The target is a CdiI immunity protein domain-containing protein from Psychrobacter.

Target sequence: MVSYTEIRHRVLDSFYSYLLDKPQDCNSYESILGYTLYDFETGFSDIEVFIIDFVVYVLCQDFADSQDLAKTLKKSLLERIDYDFAGFIRQIKPGIDDREEFLADLYSMGLISEQRRQG

Starting minibinder sequence: SDEETLAWYENRKKELNRLFQEVIDAYHRGEISYEEARRKQWELFDEKEALPKEKFEFEREVRERRERQ

Backbone model:
């Protein structure tokens, strides 16, 4: 079982630190978000990777120069959600301890419908 | 009005983004320490996190109200 809010905090902590002390070749918010994703590239389960990608997708909404990354992440997230929604829910309900908050956040970002959030 | 409320959310999002950038800029100018900059980033996080949720819930309430007419 994983904590959505704990993973979100870790991703944000990485991102916030890169905002202050940018890698030398970093010249956009999209590249900063790329470094953030790379910090979480290995050592995570499929459900943890989904949460990481979602948190970075949310961060992309704050920056106009992150549109390409946002589109890539949205496509990947929706493919997981829409292709096999029953399979997705079977992972989320037992796999995430704060699953109701996670589903609410997916709904608020327009990635699932109200019916799917409740359902 | 519903339109005025939605505009408020959008304007507040822009202001929060401005405040967040000001923290980063103050750090780069040497006006605040690394630790102070991190503290300020997390202070702004709570409202940055809550705002889109509040907006989306408001939008749902507007849709439900209009469907009852």
């Amino acid at each position: 079982m994983v904590s959505y809010t704990e993973i979100r905090h870790r991703v944000l902590d990485s991102f916030y630190s890169y905002l202050l002390d940018k890698p030398q070749d970093c010249n956009s918010y999209e590249s900063i978000l790329g470094y953030t994703l790379y910090d979480f590239e290995t050592g995570f389960s499929d459900i943890e990777v989904f949460i990481i990608d979602f948190v970075v997708y949310v961060l992309c909404q704050d920056f106009a120069d992150s549109q390409d990354l946002a589109k890539t992440l949205k496509k990947s997230l929706l493919e997981r959600i829409d292709y096999d929604f029953a399979g997705f829910i079977r992972q989320i309900k037992p796999g995430i301890d704060d699953r109701e908050e996670f589903l609410a956040d997916l709904y608020s970002m327009g990635l699932i419908s109200e019916q799917r959030r409740q359902g | 009005s519903d339109e005025e409320t939605l505009a408020w959310y959008e304007n507040r999002k822009k202001e929060l983004n401005r405040l967040f950038q000001e923290v980063i800029d103050a750090y780069h100018r040497g006006e605040i320490s690394y630790e102070e900059a991190r503290r300020k980033q997390w202070e702004l996080f709570d409202e940055k996190e809550a705002l889109p949720k509040e907006k989306f819930e408001f939008e749902r309430e507007v849709r439900e109200r209009r469907e009852r007419q």

All structures and outcomes here are computed predictions, with nothing measured in the laboratory.

The binder is first altered by R63L, and its predicted grip on the target stays about as it was. Arg63, in the binder's second helix, only grazes target Tyr107, and leucine finds no lasting partner, so little seems to be at stake. The starting design remains the running best.

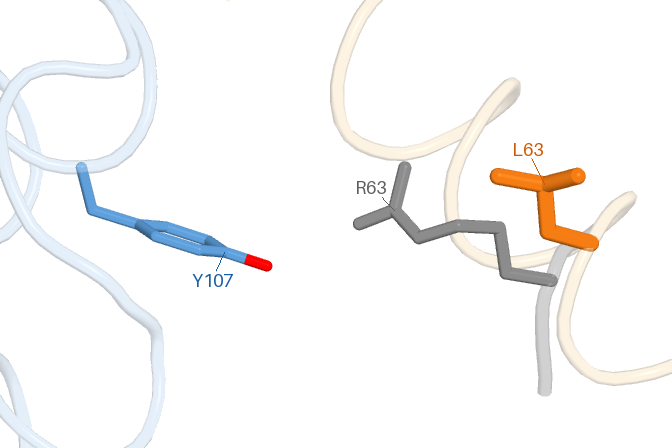
R63L near target Tyr107, with the old side chain in gray, the new one in orange and the target residue in blue. Here and below, any dashes link polar atoms that lie close in one sampled model; the text follows the consensus of the predictions, so the two can differ.

Under the variant combining I24V and R60H, the modelled interaction is essentially unaffected. In the first helix, the smaller valine rests against target Leu19 and Leu20, as isoleucine does. In the second, histidine gives up only marginal contact with target Tyr107 and Glu114. Neither edit is carried forward.

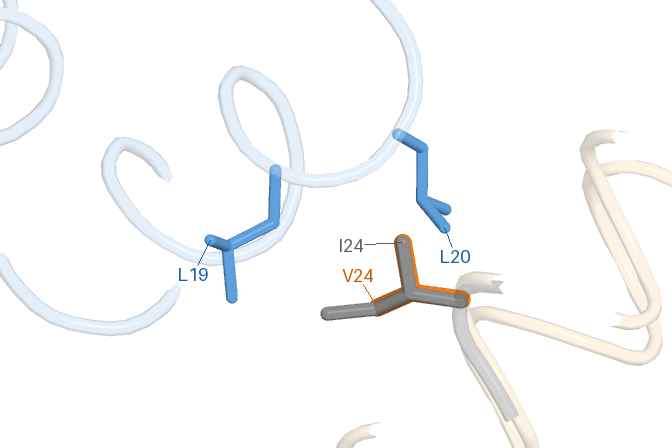
I24V beside target Leu19 and Leu20.

A variant with E49Y and F56N, both in the second helix, is predicted to bind neither more strongly nor more weakly than the running best. Tyrosine trades a salt bridge to target Arg8 for packing against target Arg8 and Val58 and a hydrogen bond to target Tyr4. Asparagine loses the phenylalanine's packing against target Tyr107 and Ser108, while contacts appear elsewhere with target Gln61 and Asp62. Gains and losses may cancel, and the pair is set aside.

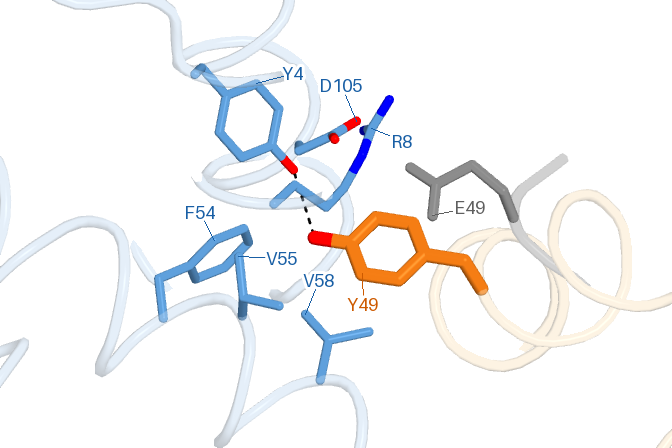
E49Y among target Tyr4, Arg8, Val58 and Asp105.

If the binder takes on R38L, its engagement is predicted to be severely impaired. From the second helix, Arg38 forms a salt bridge with target Asp13, hydrogen-bonds to that residue's backbone and lies against target Ser17 and Leu20. The leucine variant cannot be placed reliably on the target, so its contacts are unknown. A purely nonpolar group may be ill suited to this polar spot. Arginine stays.

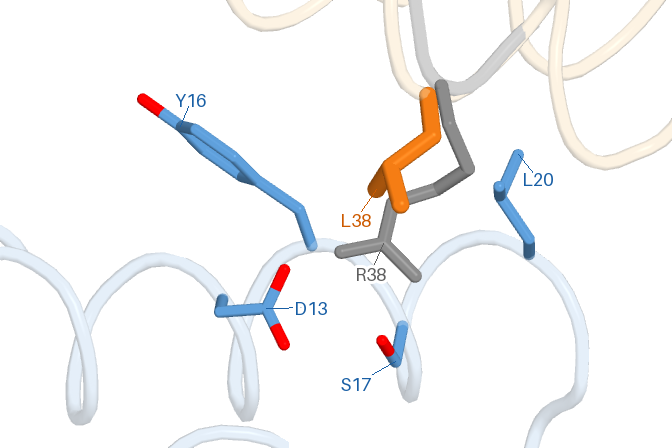
R38L with target Asp13, Tyr16, Ser17 and Leu20.

The second helix is altered by Q41M and P52R, and the binder's predicted grip tightens. Methionine gives up glutamine's hydrogen bond to the backbone of target Tyr16, but extends the packing from target Tyr16 and Leu20 to Leu19. Arginine replaces a proline with no steady partner, hydrogen-bonding to target Ser108 and leaning on target Met109. Binder Glu49 meanwhile loses its salt bridge to target Arg8. Better hydrophobic coverage, the arginine's contacts or removal of a helix-disrupting proline could each contribute, and neither edit can be credited alone. Both enter the running best.

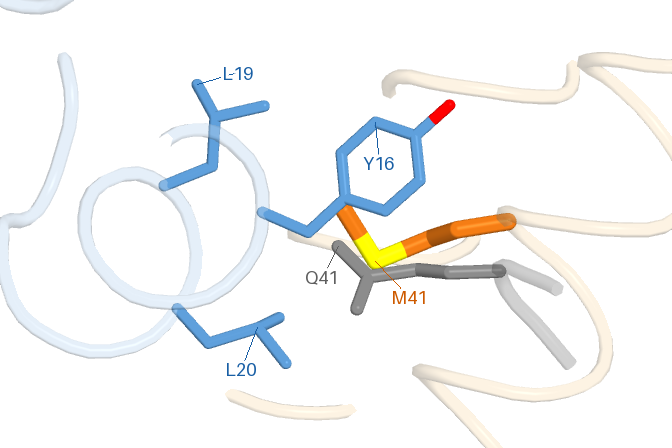
Q41M beside target Tyr16, Leu19 and Leu20.

With Y34R, early in the second helix, the computed interaction is largely unaffected. Tyrosine hydrogen-bonds to target Ser17 and touches target Leu20, whereas arginine pairs with target Asp21. The exchange appears roughly even, and the binder keeps Tyr34.

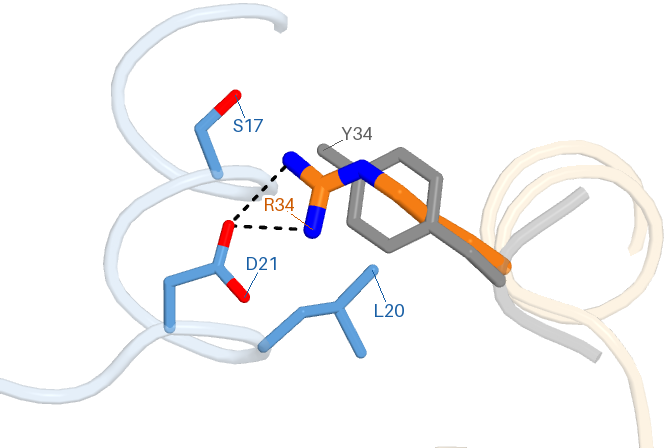
Y34R near target Ser17, Leu20 and Asp21.

The F20A variant, built from the running best, is predicted to be the weaker binder. Phe20 reaches from the first helix to target Tyr16 and Leu19, but alanine holds neither. Binder Arg38 and Met41 also lose some contacts, suggesting that the ring both covers the hydrophobic patch and steadies its neighbours. The edit is dropped.

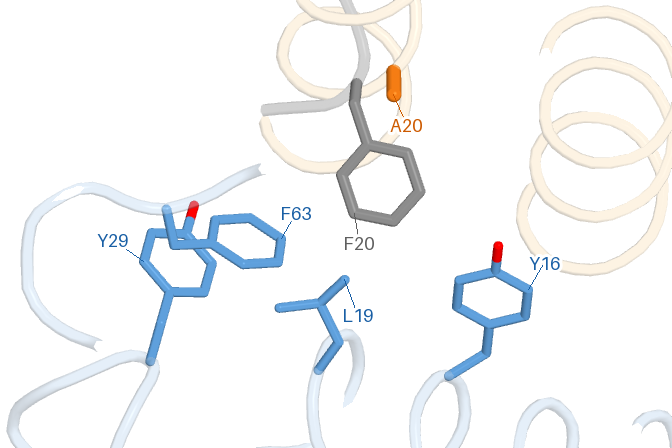
F20A with target Tyr16, Leu19, Tyr29 and Phe63.

If the binder takes on R38N, its engagement is expected to be preserved. Asparagine merely brushes target Asp13 and Tyr16, without arginine's salt bridge or hydrogen bonds, so the contacts do not explain the tolerance. Comparison with R38L suggests that polarity matters more here than the salt bridge itself. The running best retains Arg38.

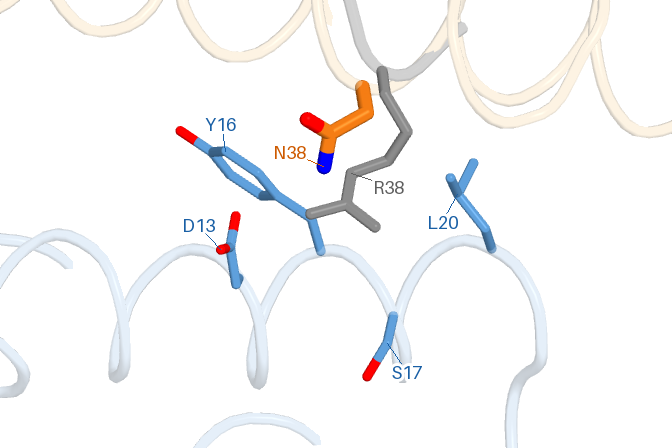
R38N with target Asp13, Tyr16, Ser17 and Leu20.

The binder is altered by F56R, which tightens its modelled grip. Phenylalanine, late in the second helix, lies against target Tyr107 and Ser108. Arginine instead contacts target Ala104 and forms a salt bridge with target Asp105, and binder Glu49 regains its bridge to target Arg8. A positive charge plausibly suits this acidic stretch, even though some like charges also draw close. The edit joins the running best.

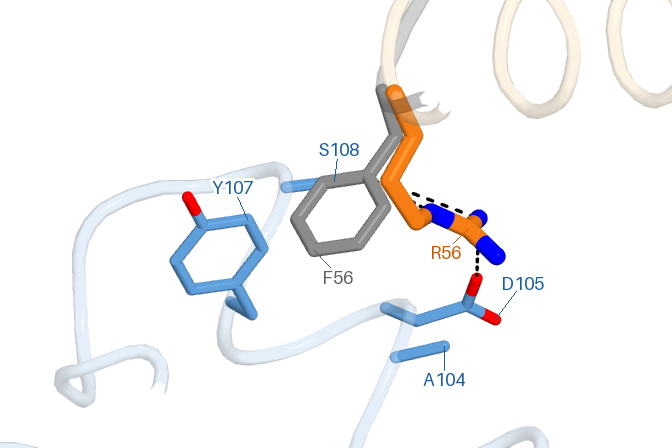
F56R near target Ala104, Asp105, Tyr107 and Ser108, with the old binder overlaid on the new pose.

Under the W42I variant, interaction is predicted to be disfavoured. Trp42, in the second helix, spans target His9, Leu12, Asp13 and Tyr16. Isoleucine no longer reaches target Asp13, and hydrogen bonds from binder Gln21 and Arg38 disappear. Although binder Phe45 gains packing, the branched side chain seems a poor substitute for the broad indole ring. Tryptophan stays.

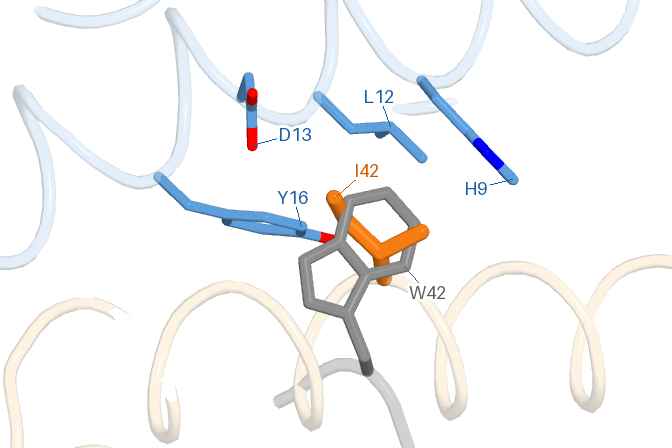
W42I against target His9, Leu12, Asp13 and Tyr16.

Built from the running best, a variant with I24V alone is computed to be the stronger binder. Isoleucine rests on target Leu19, while valine only skims target Leu19 and Leu20, so the local contacts do not explain the gain. Binder Asn17 now meets target Asp62, perhaps because the first helix settles differently. The earlier neutral result with valine involved another background and the accompanying R60H. This time I24V is carried forward.

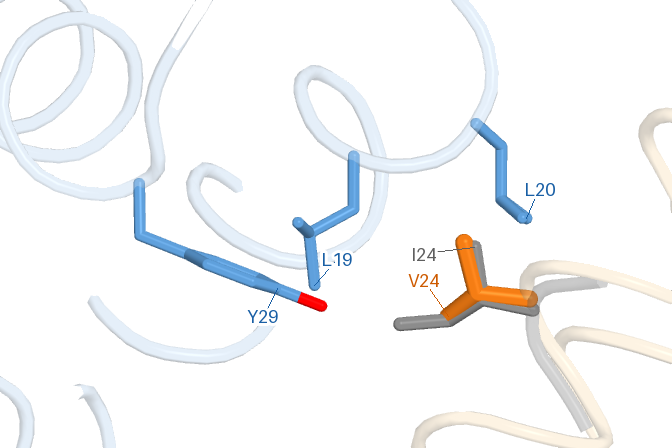
I24V near target Leu19, Leu20 and Tyr29.

If the binder takes on R52W, its predicted engagement is preserved. In the running best, Arg52 bridges to target Glu101 and Asp105 but sits near the like charge of target Arg8. Tryptophan instead lies against target Val58, Asp105, Ser108 and Met109. Packing apparently compensates for charge pairing without surpassing it, and arginine is kept.

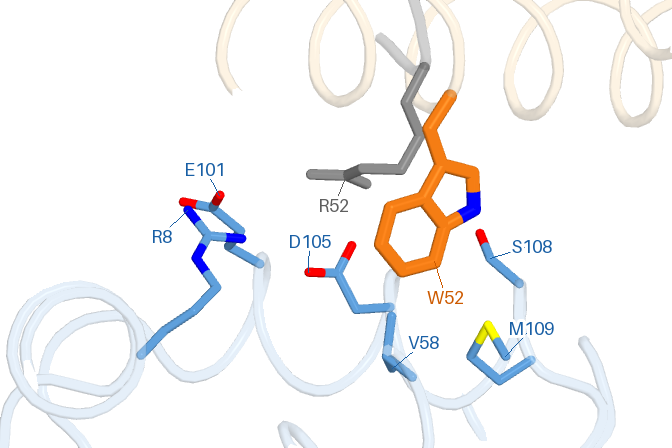
R52W among target Arg8, Val58, Glu101, Asp105, Ser108 and Met109.

Altering the binder by M41I loosens its predicted grip. Isoleucine keeps contact with target Tyr16 and Leu20 but misses Leu19, and binder Arg38 comes off target Tyr16. Hydrophobicity alone seems insufficient, as the longer, unbranched methionine probably fits across the patch better. The edit is not adopted.

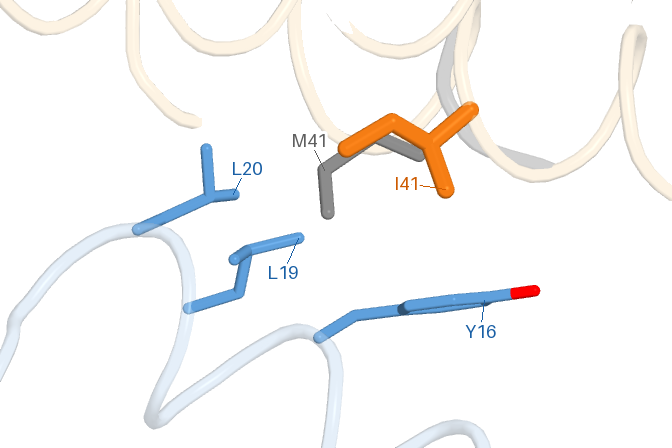
M41I beside target Tyr16, Leu19 and Leu20.

Under the K48L variant, the modelled interaction is disfavoured. Lys48, in the second helix, forms a salt bridge with target Asp62, which leucine exchanges for packing against target Phe63. The first helix gains hydrogen bonds to the target backbone, but binder His28 and Trp42 lose some contact. The charge pair appears to be worth more than its replacements, and lysine stays.

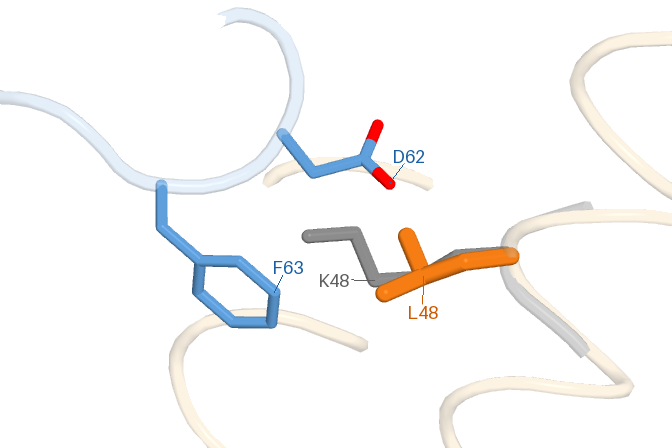
K48L near target Asp62 and Phe63, with the old binder overlaid on the new pose.

The F20W variant is predicted to bind more weakly than the running best. Tryptophan retains contact with target Tyr16 and Leu19 and adds target Phe15 and Phe63. However, binder Met41 loses target Leu19, and binder Asn17 loses target Asp62, so the larger ring may displace its neighbours. Together with F20A, this suggests a site sized for phenylalanine, which is retained.

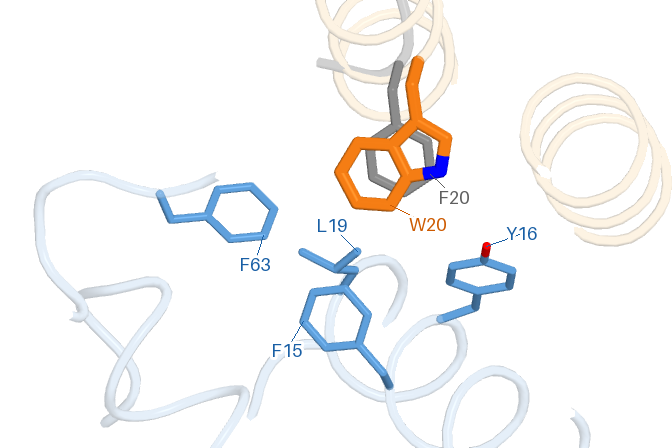
F20W with target Phe15, Tyr16, Leu19 and Phe63.

If the first helix takes on Q21N, engagement is expected to hold steady. The shorter amide loses glutamine's packing against target Tyr29 but still hydrogen-bonds to it, which may be all this position needs. The running best is unchanged.

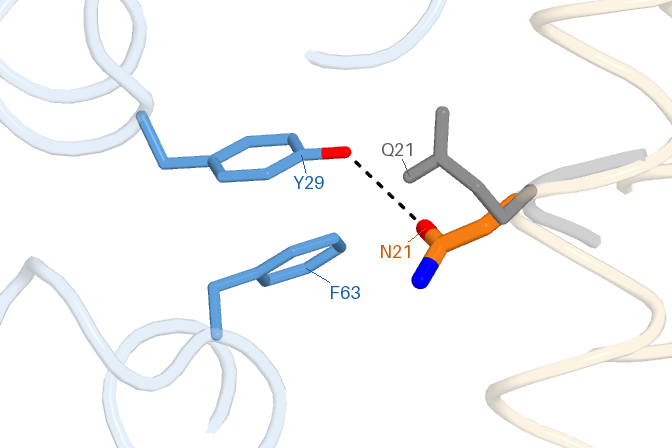
Q21N near target Tyr29 and Phe63.

The binder is altered by E49A, and its computed grip loosens. Glutamate pairs with target Arg8, albeit near the like charge of target Glu101, while alanine has no stable contact. Binder Arg38 and Met41 also lose packing on the hydrophobic patch, despite gains by binder Phe45. Since tyrosine is tolerated here alongside F56N, the need may be for a side chain that reaches target Arg8, whether charged or not. Glutamate stays.

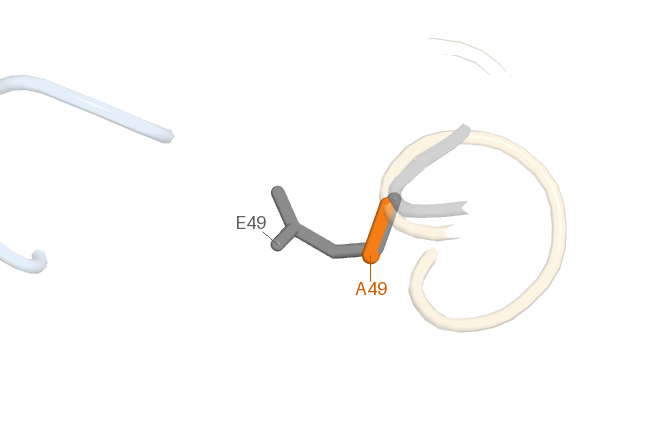
E49A, with the old binder overlaid on the new pose and no target residue close enough to draw.

With L19A, the predicted interaction is essentially unaffected. Neither leucine nor alanine at this position in the binder's first helix has a steady partner on the target, which probably accounts for the indifference. The edit is left out.

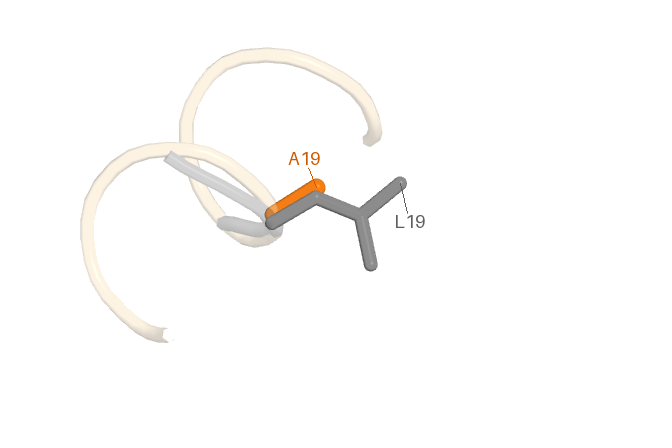
L19A, with no target residue close enough to draw.

A variant carrying W42R and K48L is predicted to be a far weaker binder than the running best. Arginine abandons tryptophan's broad footprint and only grazes target Tyr16, while leucine touches target Asp62 but cannot pair with its charge. Binder His28 and Met41 both lose contact with target Leu19. K48L is unfavourable alone, and losing the indole probably adds to the cost, although W42R is not tested separately. Both edits are discarded.

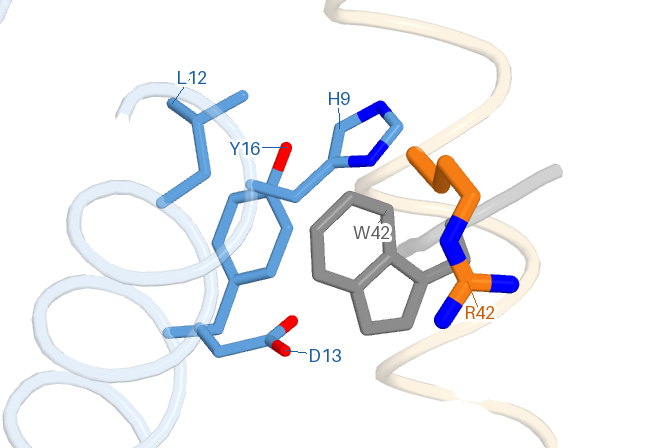
W42R with target His9, Leu12, Asp13 and Tyr16.

The overall best design carries I24V, Q41M, P52R and F56R. It is predicted to bind far better than the starting design, and its interface is modelled with confidence.

Final sequence: SDEETLAWYENRKKELNRLFQEVVDAYHRGEISYEEARRKMWELFDEKEALRKEKREFEREVRERRERQ

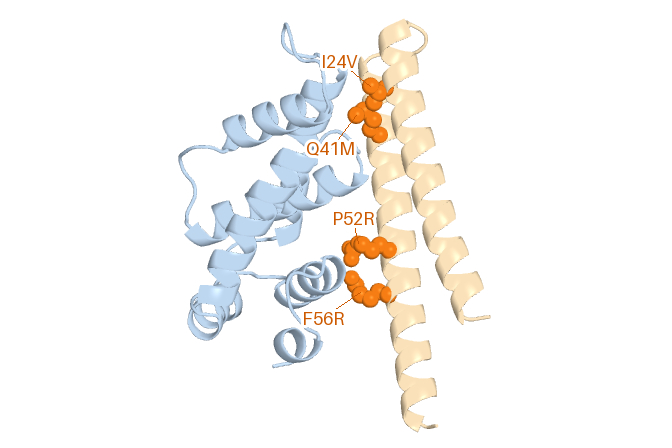
The final complex, with the target in pale blue, the binder in pale orange and side chains that differ from the start as orange spheres.

The predictions favour a binder that covers target Tyr16, Leu19 and Leu20 with well-fitted hydrophobic side chains, namely phenylalanine at binder position 20 and flexible methionine at 41. Tryptophan at 42 extends this cover toward target His9 and Leu12, and the smaller valine is preferred at 24 in the improved background. Around this core, the predictions favour complementary charges, with binder Lys48 facing target Asp62, binder Glu49 facing target Arg8, and binder Arg56 facing target Glu101 and Asp105. Binder position 38 appears to need a polar residue, while 21 accepts either amide, and 34 and 52 accept arginine or the aromatic residue tried there. The changes to avoid in the binder are shrinking or enlarging Phe20, putting isoleucine at 41, giving up the ring at 42, trimming 49 to alanine, and placing leucine at 38 or 48, opposite the target's aspartates.